Biochemist: The target is a bacterial histidine kinase, or one domain of it: MLKQTMPCVLVIDDEAILCKRLKTALEKMGCNVETFVDGSEALKRIEERCFDIVVIDLKIGKVDGMQILETIKQKKPNTEVIIITGFATAGVAKEALKKGASEFISKPFWLKDLYNAISRLTKKTQKRELLVT

The starting design is a 91-residue minibinder: NEEEEEEYTEEELKGLSPGLKRLYRVLRRKGVSRSQARNFIDIAKELPAKERKAFLKIATRALKRAKSKHEAVRIAMAFFNAALRIVVAAQ

Here is the predicted structure of the unmutated complex.
Amino acid sequence: MLKQTMPCVLVIDDEAILCKRLKTALEKMGCNVETFVDGSEALKRIEERCFDIVVIDLKIGKVDGMQILETIKQKKPNTEVIIITGFATAGVAKEALKKGASEFISKPFWLKDLYNAISRLTKKTQKRELLVT
Amino acid sequence: NEEEEEEYTEEELKGLSPGLKRLYRVLRRKGVSRSQARNFIDIAKELPAKERKAFLKIATRALKRAKSKHEAVRIAMAFFNAALRIVVAAQ
Repeated sequence: MLKQTMPCVLVIDDEAILCKRLKTALEKMGCNVETFVDGSEALKRIEERCFDIVVIDLKIGKVDGMQILETIKQKKPNTEVIIITGFATAGVAKEALKKGASEFISKPFWLKDLYNAISRLTKKTQKRELLVT
Repeated sequence: NEEEEEEYTEEELKGLSPGLKRLYRVLRRKGVSRSQARNFIDIAKELPAKERKAFLKIATRALKRAKSKHEAVRIAMAFFNAALRIVVAAQ
């Protein structure tokens, strides 16, 4: 019953410890979570199934997080993308938002802020329906 | 694939408006690095004039009240993200 509305979340960050901690915490908060430390493998997985939310680090190994963002928005436009990063100039951060990122969160960040962003983005349709009645 | 960190020159700092210069100094006093303070001020400069004026007042006040360097850094990042959203939405 609780799992019927679980957001399906993909986390892409080259810091394996962060991925593990985010997976554990977000699953306790009611998300279904997959994690990848490799951007190329994450892109392959995105082709295999739909996710409600993708959380990506802009700088992940060989595959630039900006390129992943563009690919997701071109192929899966209904998927919401949250960008996290440890170092962002204003220019880089603006580019991500213009390319269709749904939310931008700078490191360091509170886990609650990430969860609240996920919750807002997955509830958006439900709230709109209530207001229209 | 890191970008080179850039800092304001002395001449660039002198050219900032009084409100921006004040905010830069508060950021530096609270432990925000020179390059991150520059990134913060650069995004604040792009705010529409009305939003920039309110932002400068509110952010400076909030940063002055921070009780630790870690709290100040977290507050600064929250205001950076808020400014970023306003700047992008205003395009």

Where does it sit?

Structural biologist: On a surface formed by the target's helix bearing Ala90, Ala93, Lys94 and Leu97, its strand around Phe104, and loops carrying Phe87 and Trp110. All structures and binding changes here are computed, not measured in the lab.

Biochemist: Is the binder predicted to bind better with the substitutions Glu46→Pro and Arg85→Asn? Glu46, in its third helix, forms a salt bridge with target Lys94, while Arg85, in its fifth, grazes target Ser102 and Glu103.

Structural biologist: No, it is predicted to bind far worse, with no reliable placement. Proline removes the charge and probably disturbs the helix, though either substitution could be responsible. The starting design remains our reference, the best so far.

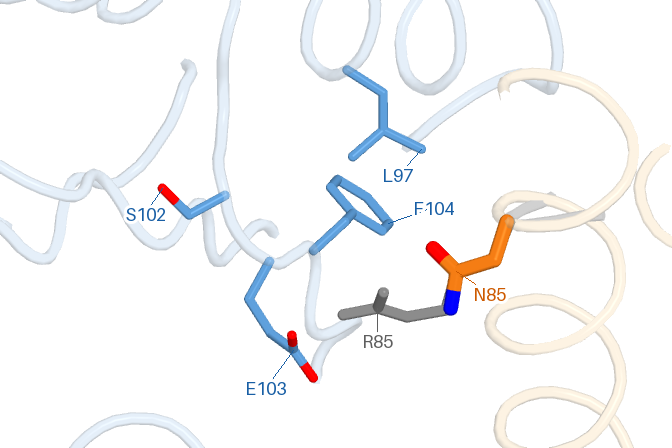
Arg85→Asn, overlaid on the earlier pose near target Ser102 and Glu103, with the old side chain gray, the new one orange and target residues blue. These views use one predicted model apiece and draw its polar contacts as dashes; the discussion ignores those that don't recur across predictions.

Biochemist: Before I order Arg74→Leu with Leu84→Pro, are they expected to hurt binding? In the fifth helix, Arg74 rests against target Trp110, and Leu84 against target Ala93, Lys94, Leu97 and Phe104.

Structural biologist: Yes, predicted binding suffers badly, and no dependable pose emerges. I suspect proline both bends the helix and vacates a hydrophobic patch, but losing the arginine may contribute.

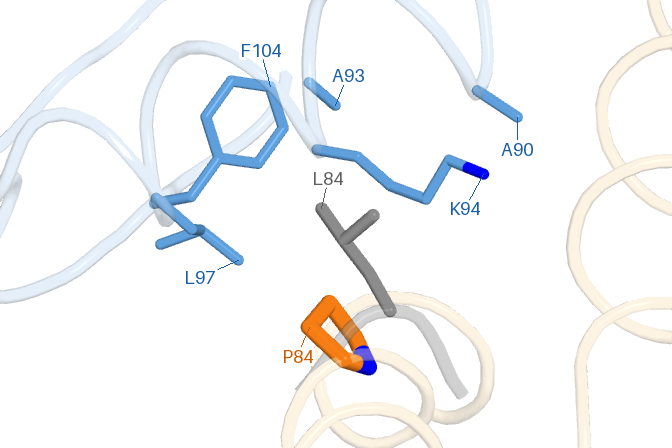
Leu84→Pro, overlaid on the earlier pose beside target Ala93, Lys94, Leu97 and Phe104.

Biochemist: Will Glu2→His and Glu5→Phe let the modelled binder engage more strongly? Both lie in the N-terminal loop, where Glu2 has no lasting contact and Glu5 brushes target Phe87.

Structural biologist: No, less strongly, by prediction. The binder's position becomes uncertain, so contacts cannot explain it. Perhaps the lost negative charges suit this lysine-rich target.

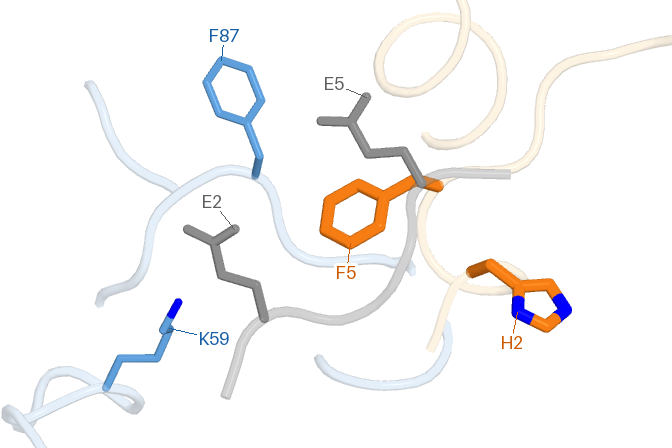
Glu5→Phe and Glu2→His, with target Lys59 and Phe87.

Biochemist: Are Val73→His and Asn81→Gln expected to make it stickier? In the fifth helix, Val73 has no regular partner and Asn81 lies against target Phe104.

Structural biologist: Yes, it is predicted to be stickier, and this variant becomes the reference. His73 meets target Phe87. Gln81 touches target Glu103 and Phe104 and hydrogen-bonds to the latter's backbone, plausibly because its extra methylene brings the amide within reach. Binder Glu4 also gains target Ala88 and Thr89, and binder Val32 gains target Phe87. Neither substitution can take sole credit.

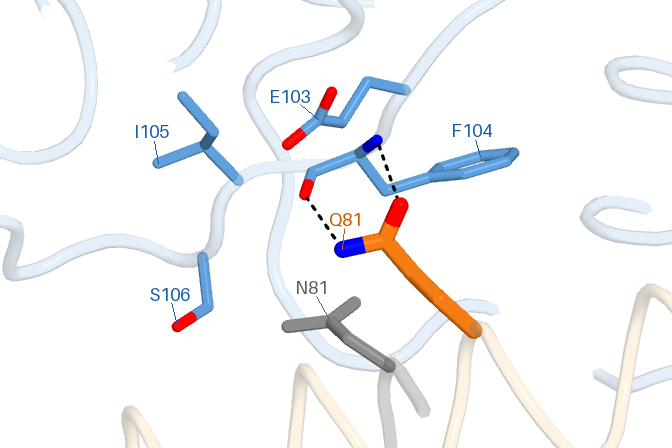
Asn81→Gln beside target Glu103, Phe104, Ile105 and Ser106.

Biochemist: Is computed binding increased, decreased or unchanged with Glu6→Asn and His70→Arg? Loop residue Glu6 has no stable contact, while His70, in the fifth helix, leans on target Trp110 and hydrogen-bonds to it.

Structural biologist: Decreased, in the prediction. Arg70 stays against Trp110 without the hydrogen bond, Asn6 skims target Thr89, and binder Glu4 loses its contacts. The cost could come from the missing bond or a loosened loop.

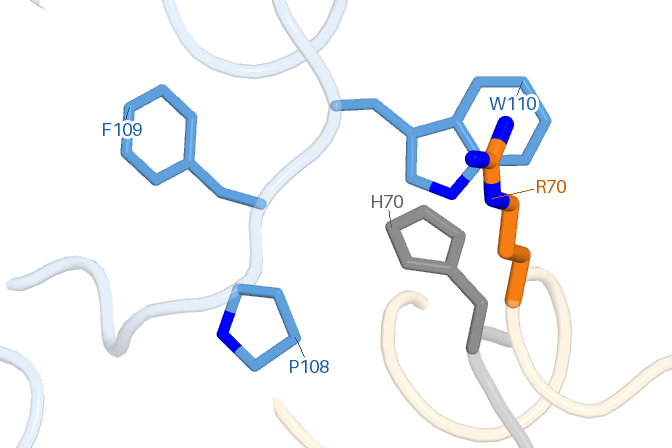
His70→Arg near target Pro108, Phe109 and Trp110.

Biochemist: Is it predicted to bind better with Asn1→Ser and Asn39→Leu? Asn1 has no steady partner. Asn39, in the third helix, touches target Phe87, Ala88 and Thr89 and hydrogen-bonds to the Phe87 backbone.

Structural biologist: Yes, predicted binding is far better, and both substitutions join the reference. Ser1 remains unengaged, Leu39 sits against Ala88 and Thr89, and the binder shifts. Its Gln36 trades target Phe87 for hydrogen bonds to target Ser106, its Glu6 picks up Phe87, and its Glu4 and Val32 release Ala88 and Phe87 respectively. A nonpolar residue at 39 may allow better seating, though it is not tested alone.

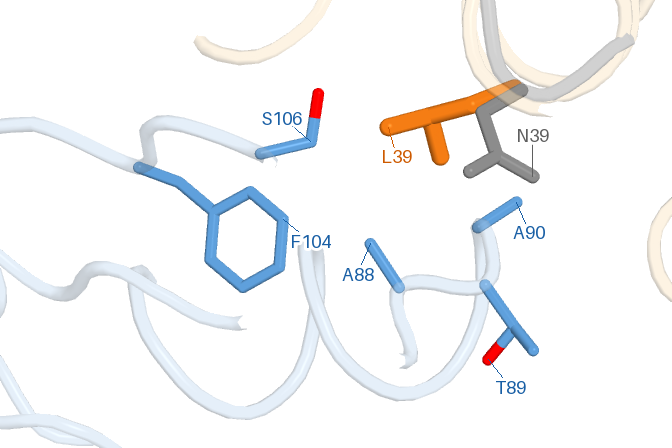
Asn39→Leu near target Ala88 and Thr89, with the old binder overlaid on the new pose.

Biochemist: Before Glu6→Phe and Phe80→Tyr go on the order sheet, are they expected to hurt? Glu6 touches target Phe87, and Phe80, in the fifth helix, meets target Phe104.

Structural biologist: Yes, modelled binding suffers greatly. Phe6 reaches target Phe87 and Thr89, and Tyr80 keeps Phe104, but binder Ile43 leaves target Lys94 and binder His70 loses a hydrogen bond to target Asp113. The added hydroxyl may be awkward in a nonpolar spot.

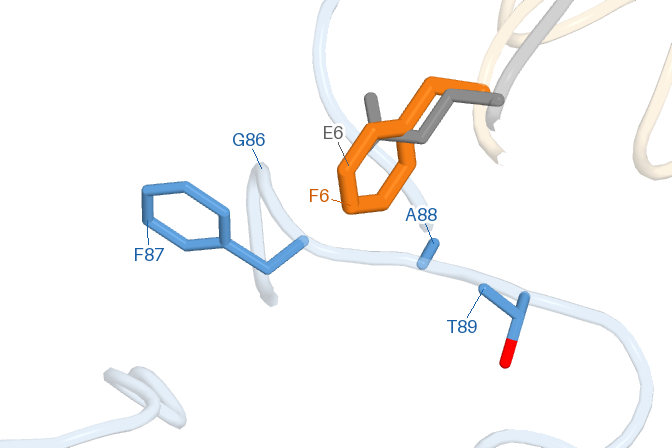
Glu6→Phe beside target Phe87 and Thr89.

Biochemist: Will Arg74→Lys and Leu84→Phe strengthen the predicted engagement? Arg74 now only grazes target Asp113, and Leu84 nestles against target Ala93, Lys94 and Leu97.

Structural biologist: No, it is expected to be much weaker. Lys74 has no lasting contact, while Phe84 reaches target Ala96, Leu97, Ala101, Glu103 and Phe104. The binder moves, gaining some contacts but losing those from its Gln36 to target Ser106. The larger ring may lever it out of position.

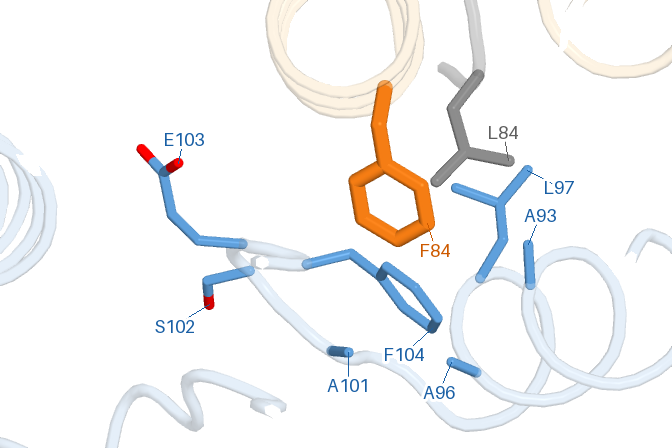
Leu84→Phe among target Ala93, Ala96, Leu97 and Phe104.

Biochemist: Is it predicted to be stickier with Gln36→Met and Met77→Lys? Gln36, in the third helix, hydrogen-bonds to target Ser106 and the backbones of Ser106 and Pro108. Met77, in the fifth, lies against target Ile105 and Asp113.

Structural biologist: No, less sticky, as modelled. Met36 merely brushes Ser106, and Lys77 takes over the backbone hydrogen bonds. That apparently fails to repay the lost amide and packing, perhaps because burying a charge is costly.

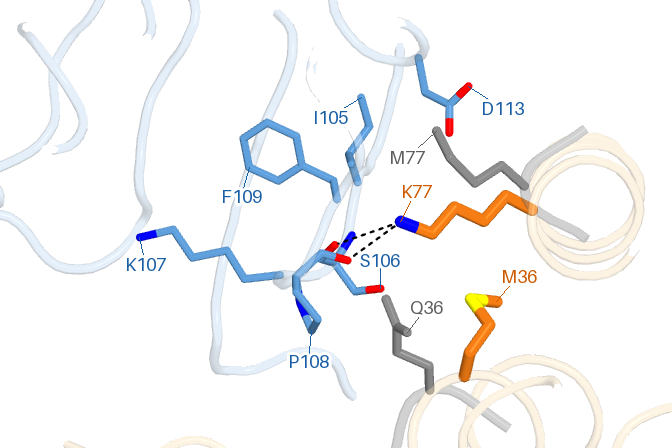
Met77→Lys and Gln36→Met near target Ile105, Ser106, Pro108 and Asp113.

Biochemist: How would you classify His73→Arg with Phe80→Leu? His73 now hydrogen-bonds to the target's Pro108 backbone and touches its Trp110, while Phe80 contacts its Phe104.

Structural biologist: Predicted binding is sharply decreased. Arg73 preserves both interactions, but Leu80 loses steady contact. That suggests leucine lacks the ring's reach, without clearing the arginine.

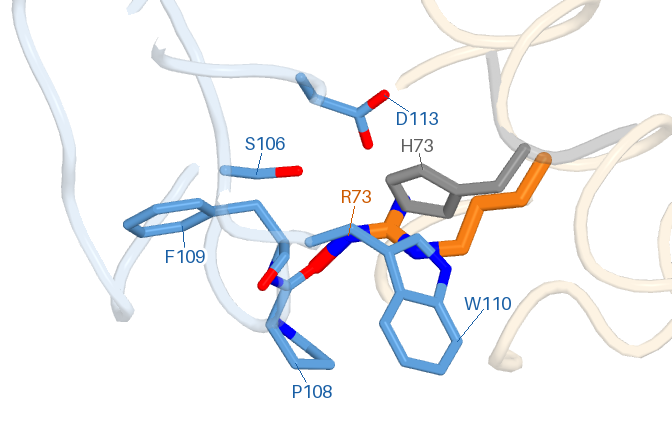
His73→Arg beside target Pro108 and Trp110.

Biochemist: Is it expected to bind better with Leu39→Gly and Glu46→Ala? Leu39 covers target Ala88 and Thr89, and Glu46 lies along target Lys94, forming the salt bridge.

Structural biologist: No, far worse by prediction, with no trustworthy pose. Removing both packing and a charge pair probably undermines the third helix's hold, and glycine may also destabilize the helix itself.

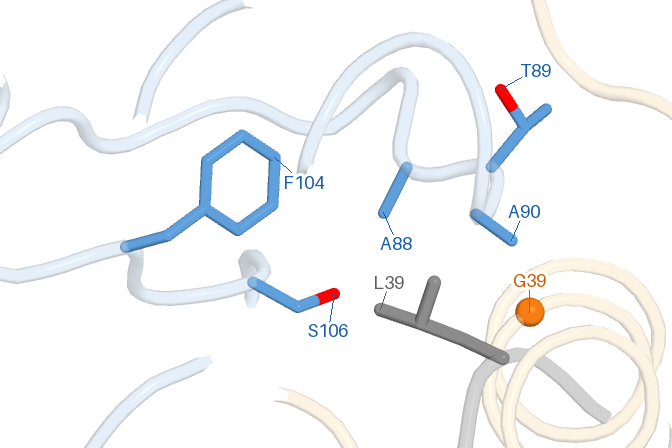
Leu39→Gly with target Ala88, Thr89 and Ala90.

Biochemist: If I order Gly15→Ala with His70→Arg, is binding expected to suffer? Gly15, in the first helix, has no regular target contact. His70 touches target Trp110 and hydrogen-bonds to target Asp113.

Structural biologist: No, the prediction is essentially neutral, so the reference stands. Ala15 stays unengaged, and Arg70 keeps Trp110 but loses the hydrogen bond and approaches the like charge of target Lys112. Binder Glu6 also leaves target Phe87, so both lost interactions seem dispensable. The earlier setback with Arg70 may therefore reflect Glu6→Asn or the different pose.

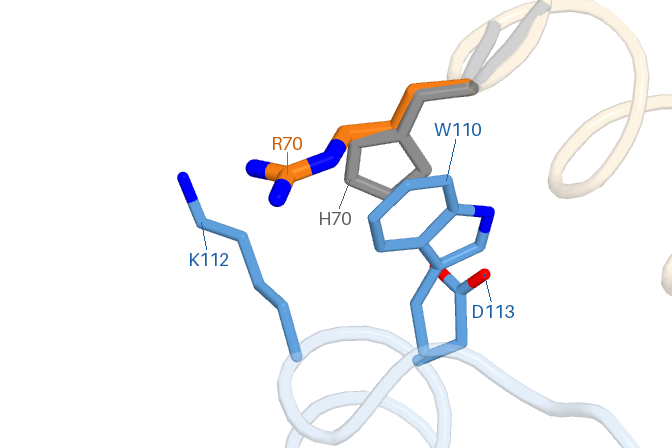
His70→Arg near target Trp110, Lys112 and Asp113.

Biochemist: Is it predicted to engage more strongly with Gln36→Tyr and Val87→Asp? Gln36 hydrogen-bonds to target Ser106 and Pro108, and Val87, in the binder's fifth helix, touches target Lys94.

Structural biologist: No, far less strongly, as computed. Tyr36 rests on Ser106 without hydrogen bonds. Asp87 forms a salt bridge with Lys94, but binder Glu46 loses its packing there. The new charge pair probably cannot replace the glutamine's bonds.

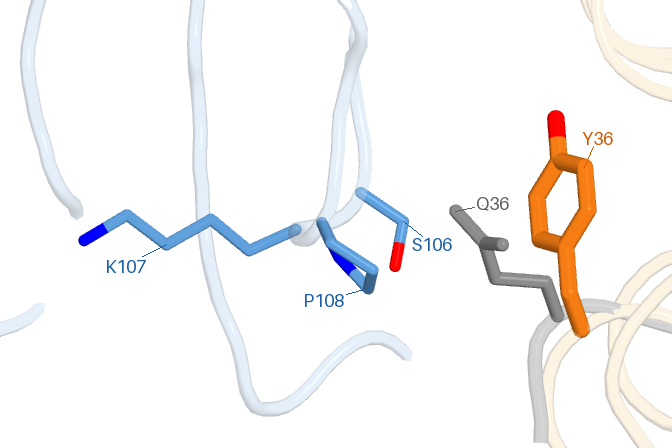
Gln36→Tyr beside target Ser106, Lys107 and Pro108.

Biochemist: Do Leu39→Tyr and His73→Val make the modelled binder stickier? Leu39 contacts target Ala88 and Thr89, and His73 holds target Pro108 and Trp110.

Structural biologist: No, much less sticky in the prediction. Tyr39 additionally reaches target Ala93 and Phe104, but Val73 only skims Pro108, and binder Gln36 loses its bond to the target's Ser106 backbone. Crowding by tyrosine or valine's inability to hydrogen-bond through its side chain could explain it.

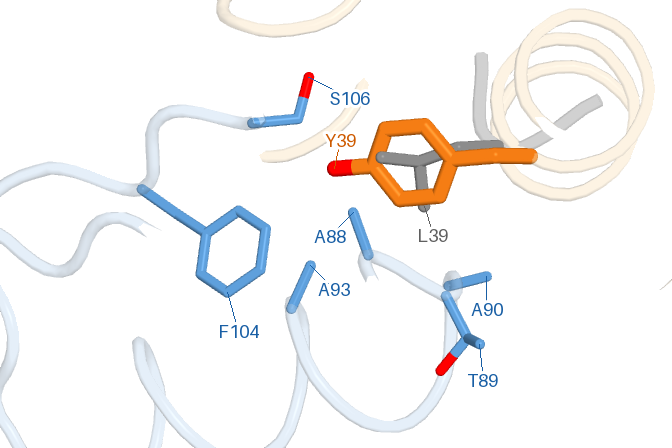
Leu39→Tyr among target Ala88, Thr89, Ala93 and Phe104.

Biochemist: Increased, decreased or unchanged for Glu46→Pro with Val88→Thr? Glu46 pairs with target Lys94, and Val88, in the binder's fifth helix, touches target Lys94 and Leu97.

Structural biologist: Computed binding is greatly decreased. Pro46 makes no lasting contact, and Thr88 lies against target Leu97 and Lys98. Every variant lacking Glu46 fares badly, which suggests the salt bridge matters, although each carries a second substitution.

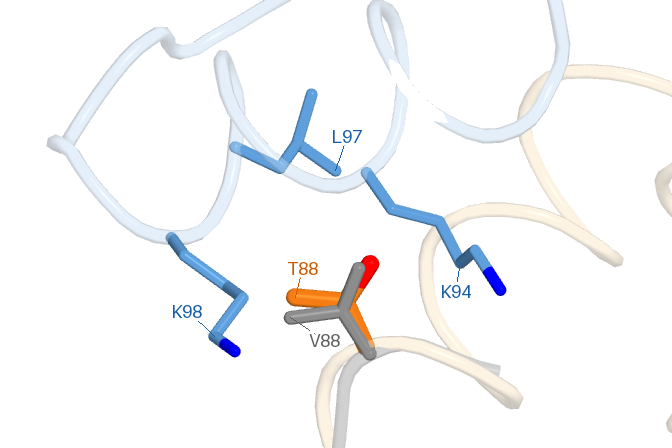
Val88→Thr beside target Lys94, Leu97 and Lys98.

Biochemist: Is predicted binding better with Glu6→Ile and Met77→Pro? Glu6 meets target Phe87, and Met77 meets target Ile105 and Asp113.

Structural biologist: No, it is predicted to be worse. Ile6 just brushes target Thr89, and Pro77 target Arg120. Binder His70 abandons target Trp110 and Asp113 for a hydrogen bond to target Lys112, possibly because proline distorts the fifth helix.

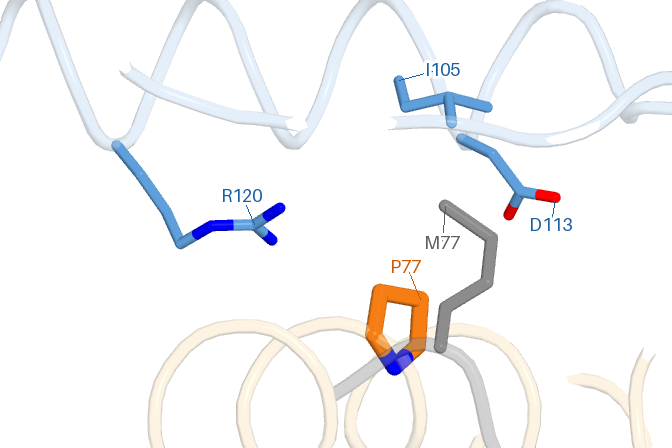
Met77→Pro with target Ile105, Asp113 and Arg120.

Biochemist: Before I order Ile43→Tyr and Phe80→Ala, are they expected to hurt? Ile43, in the third helix, sits against target Ala90 and Lys94, and Phe80 against target Phe104.

Structural biologist: Yes, predicted binding suffers severely, and the binder finds no convincing placement. Tyrosine may crowd the target helix while alanine leaves a gap over Phe104, but their effects cannot be separated.

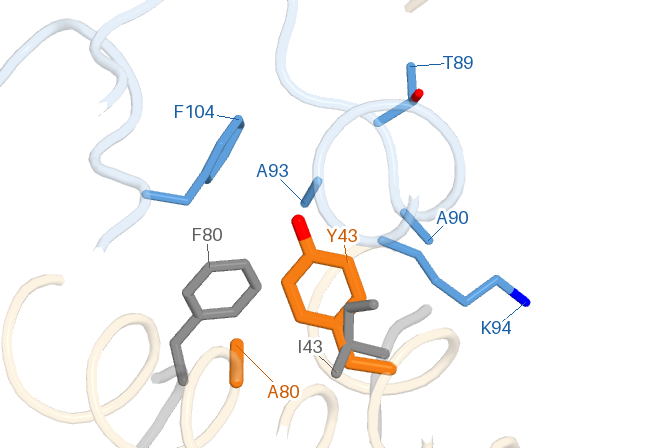
Ile43→Tyr and Phe80→Ala with target Ala90, Lys94 and Phe104.

Biochemist: Which design is best overall?

Structural biologist: The one carrying Asn1→Ser, Asn39→Leu, Val73→His and Asn81→Gln. It has a confidently modelled interface and is predicted to bind far better than the start: SEEEEEEYTEEELKGLSPGLKRLYRVLRRKGVSRSQARLFIDIAKELPAKERKAFLKIATRALKRAKSKHEAHRIAMAFFQAALRIVVAAQ

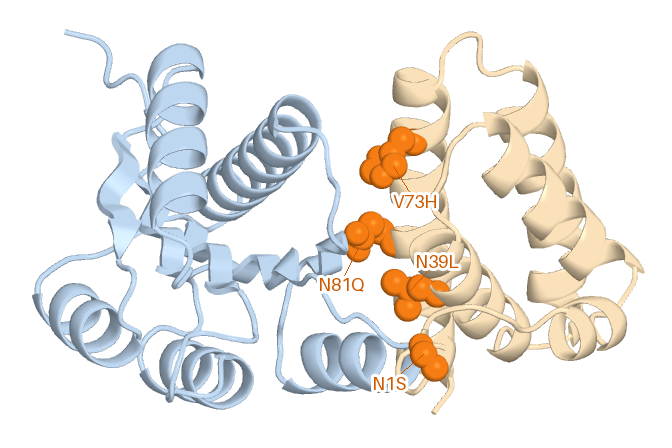
The whole final complex, with the target pale blue, the binder pale orange and side chains that differ from the start as orange spheres.

Biochemist: So what does this target want from a binder?

Structural biologist: Because substitutions come in pairs, individual preferences are inferences. The predictions favor medium-sized aliphatic side chains, binder Leu39, Ile43, Leu84, Val87 and Val88, along the target's stretch from Ala88 to Leu97, with an acidic Glu46 facing target Lys94. They also favor Phe80 against target Phe104 and a flexible, nonpolar Met77 against target Ile105.

Around that packing, they favor polar side chains that reach the target's backbone: Gln81 to Phe104, Gln36 to Ser106 and Pro108, and His73 to Pro108. Binder position 70 appears more forgiving in this pose.

They disfavor prolines in the contacting helices, aromatic bulk at binder positions 39, 43 and 84, and replacing Glu6, Gln36, Glu46 or Phe80. A larger side chain that touches more of the target looks like a poor bargain when it displaces those backbone hydrogen bonds.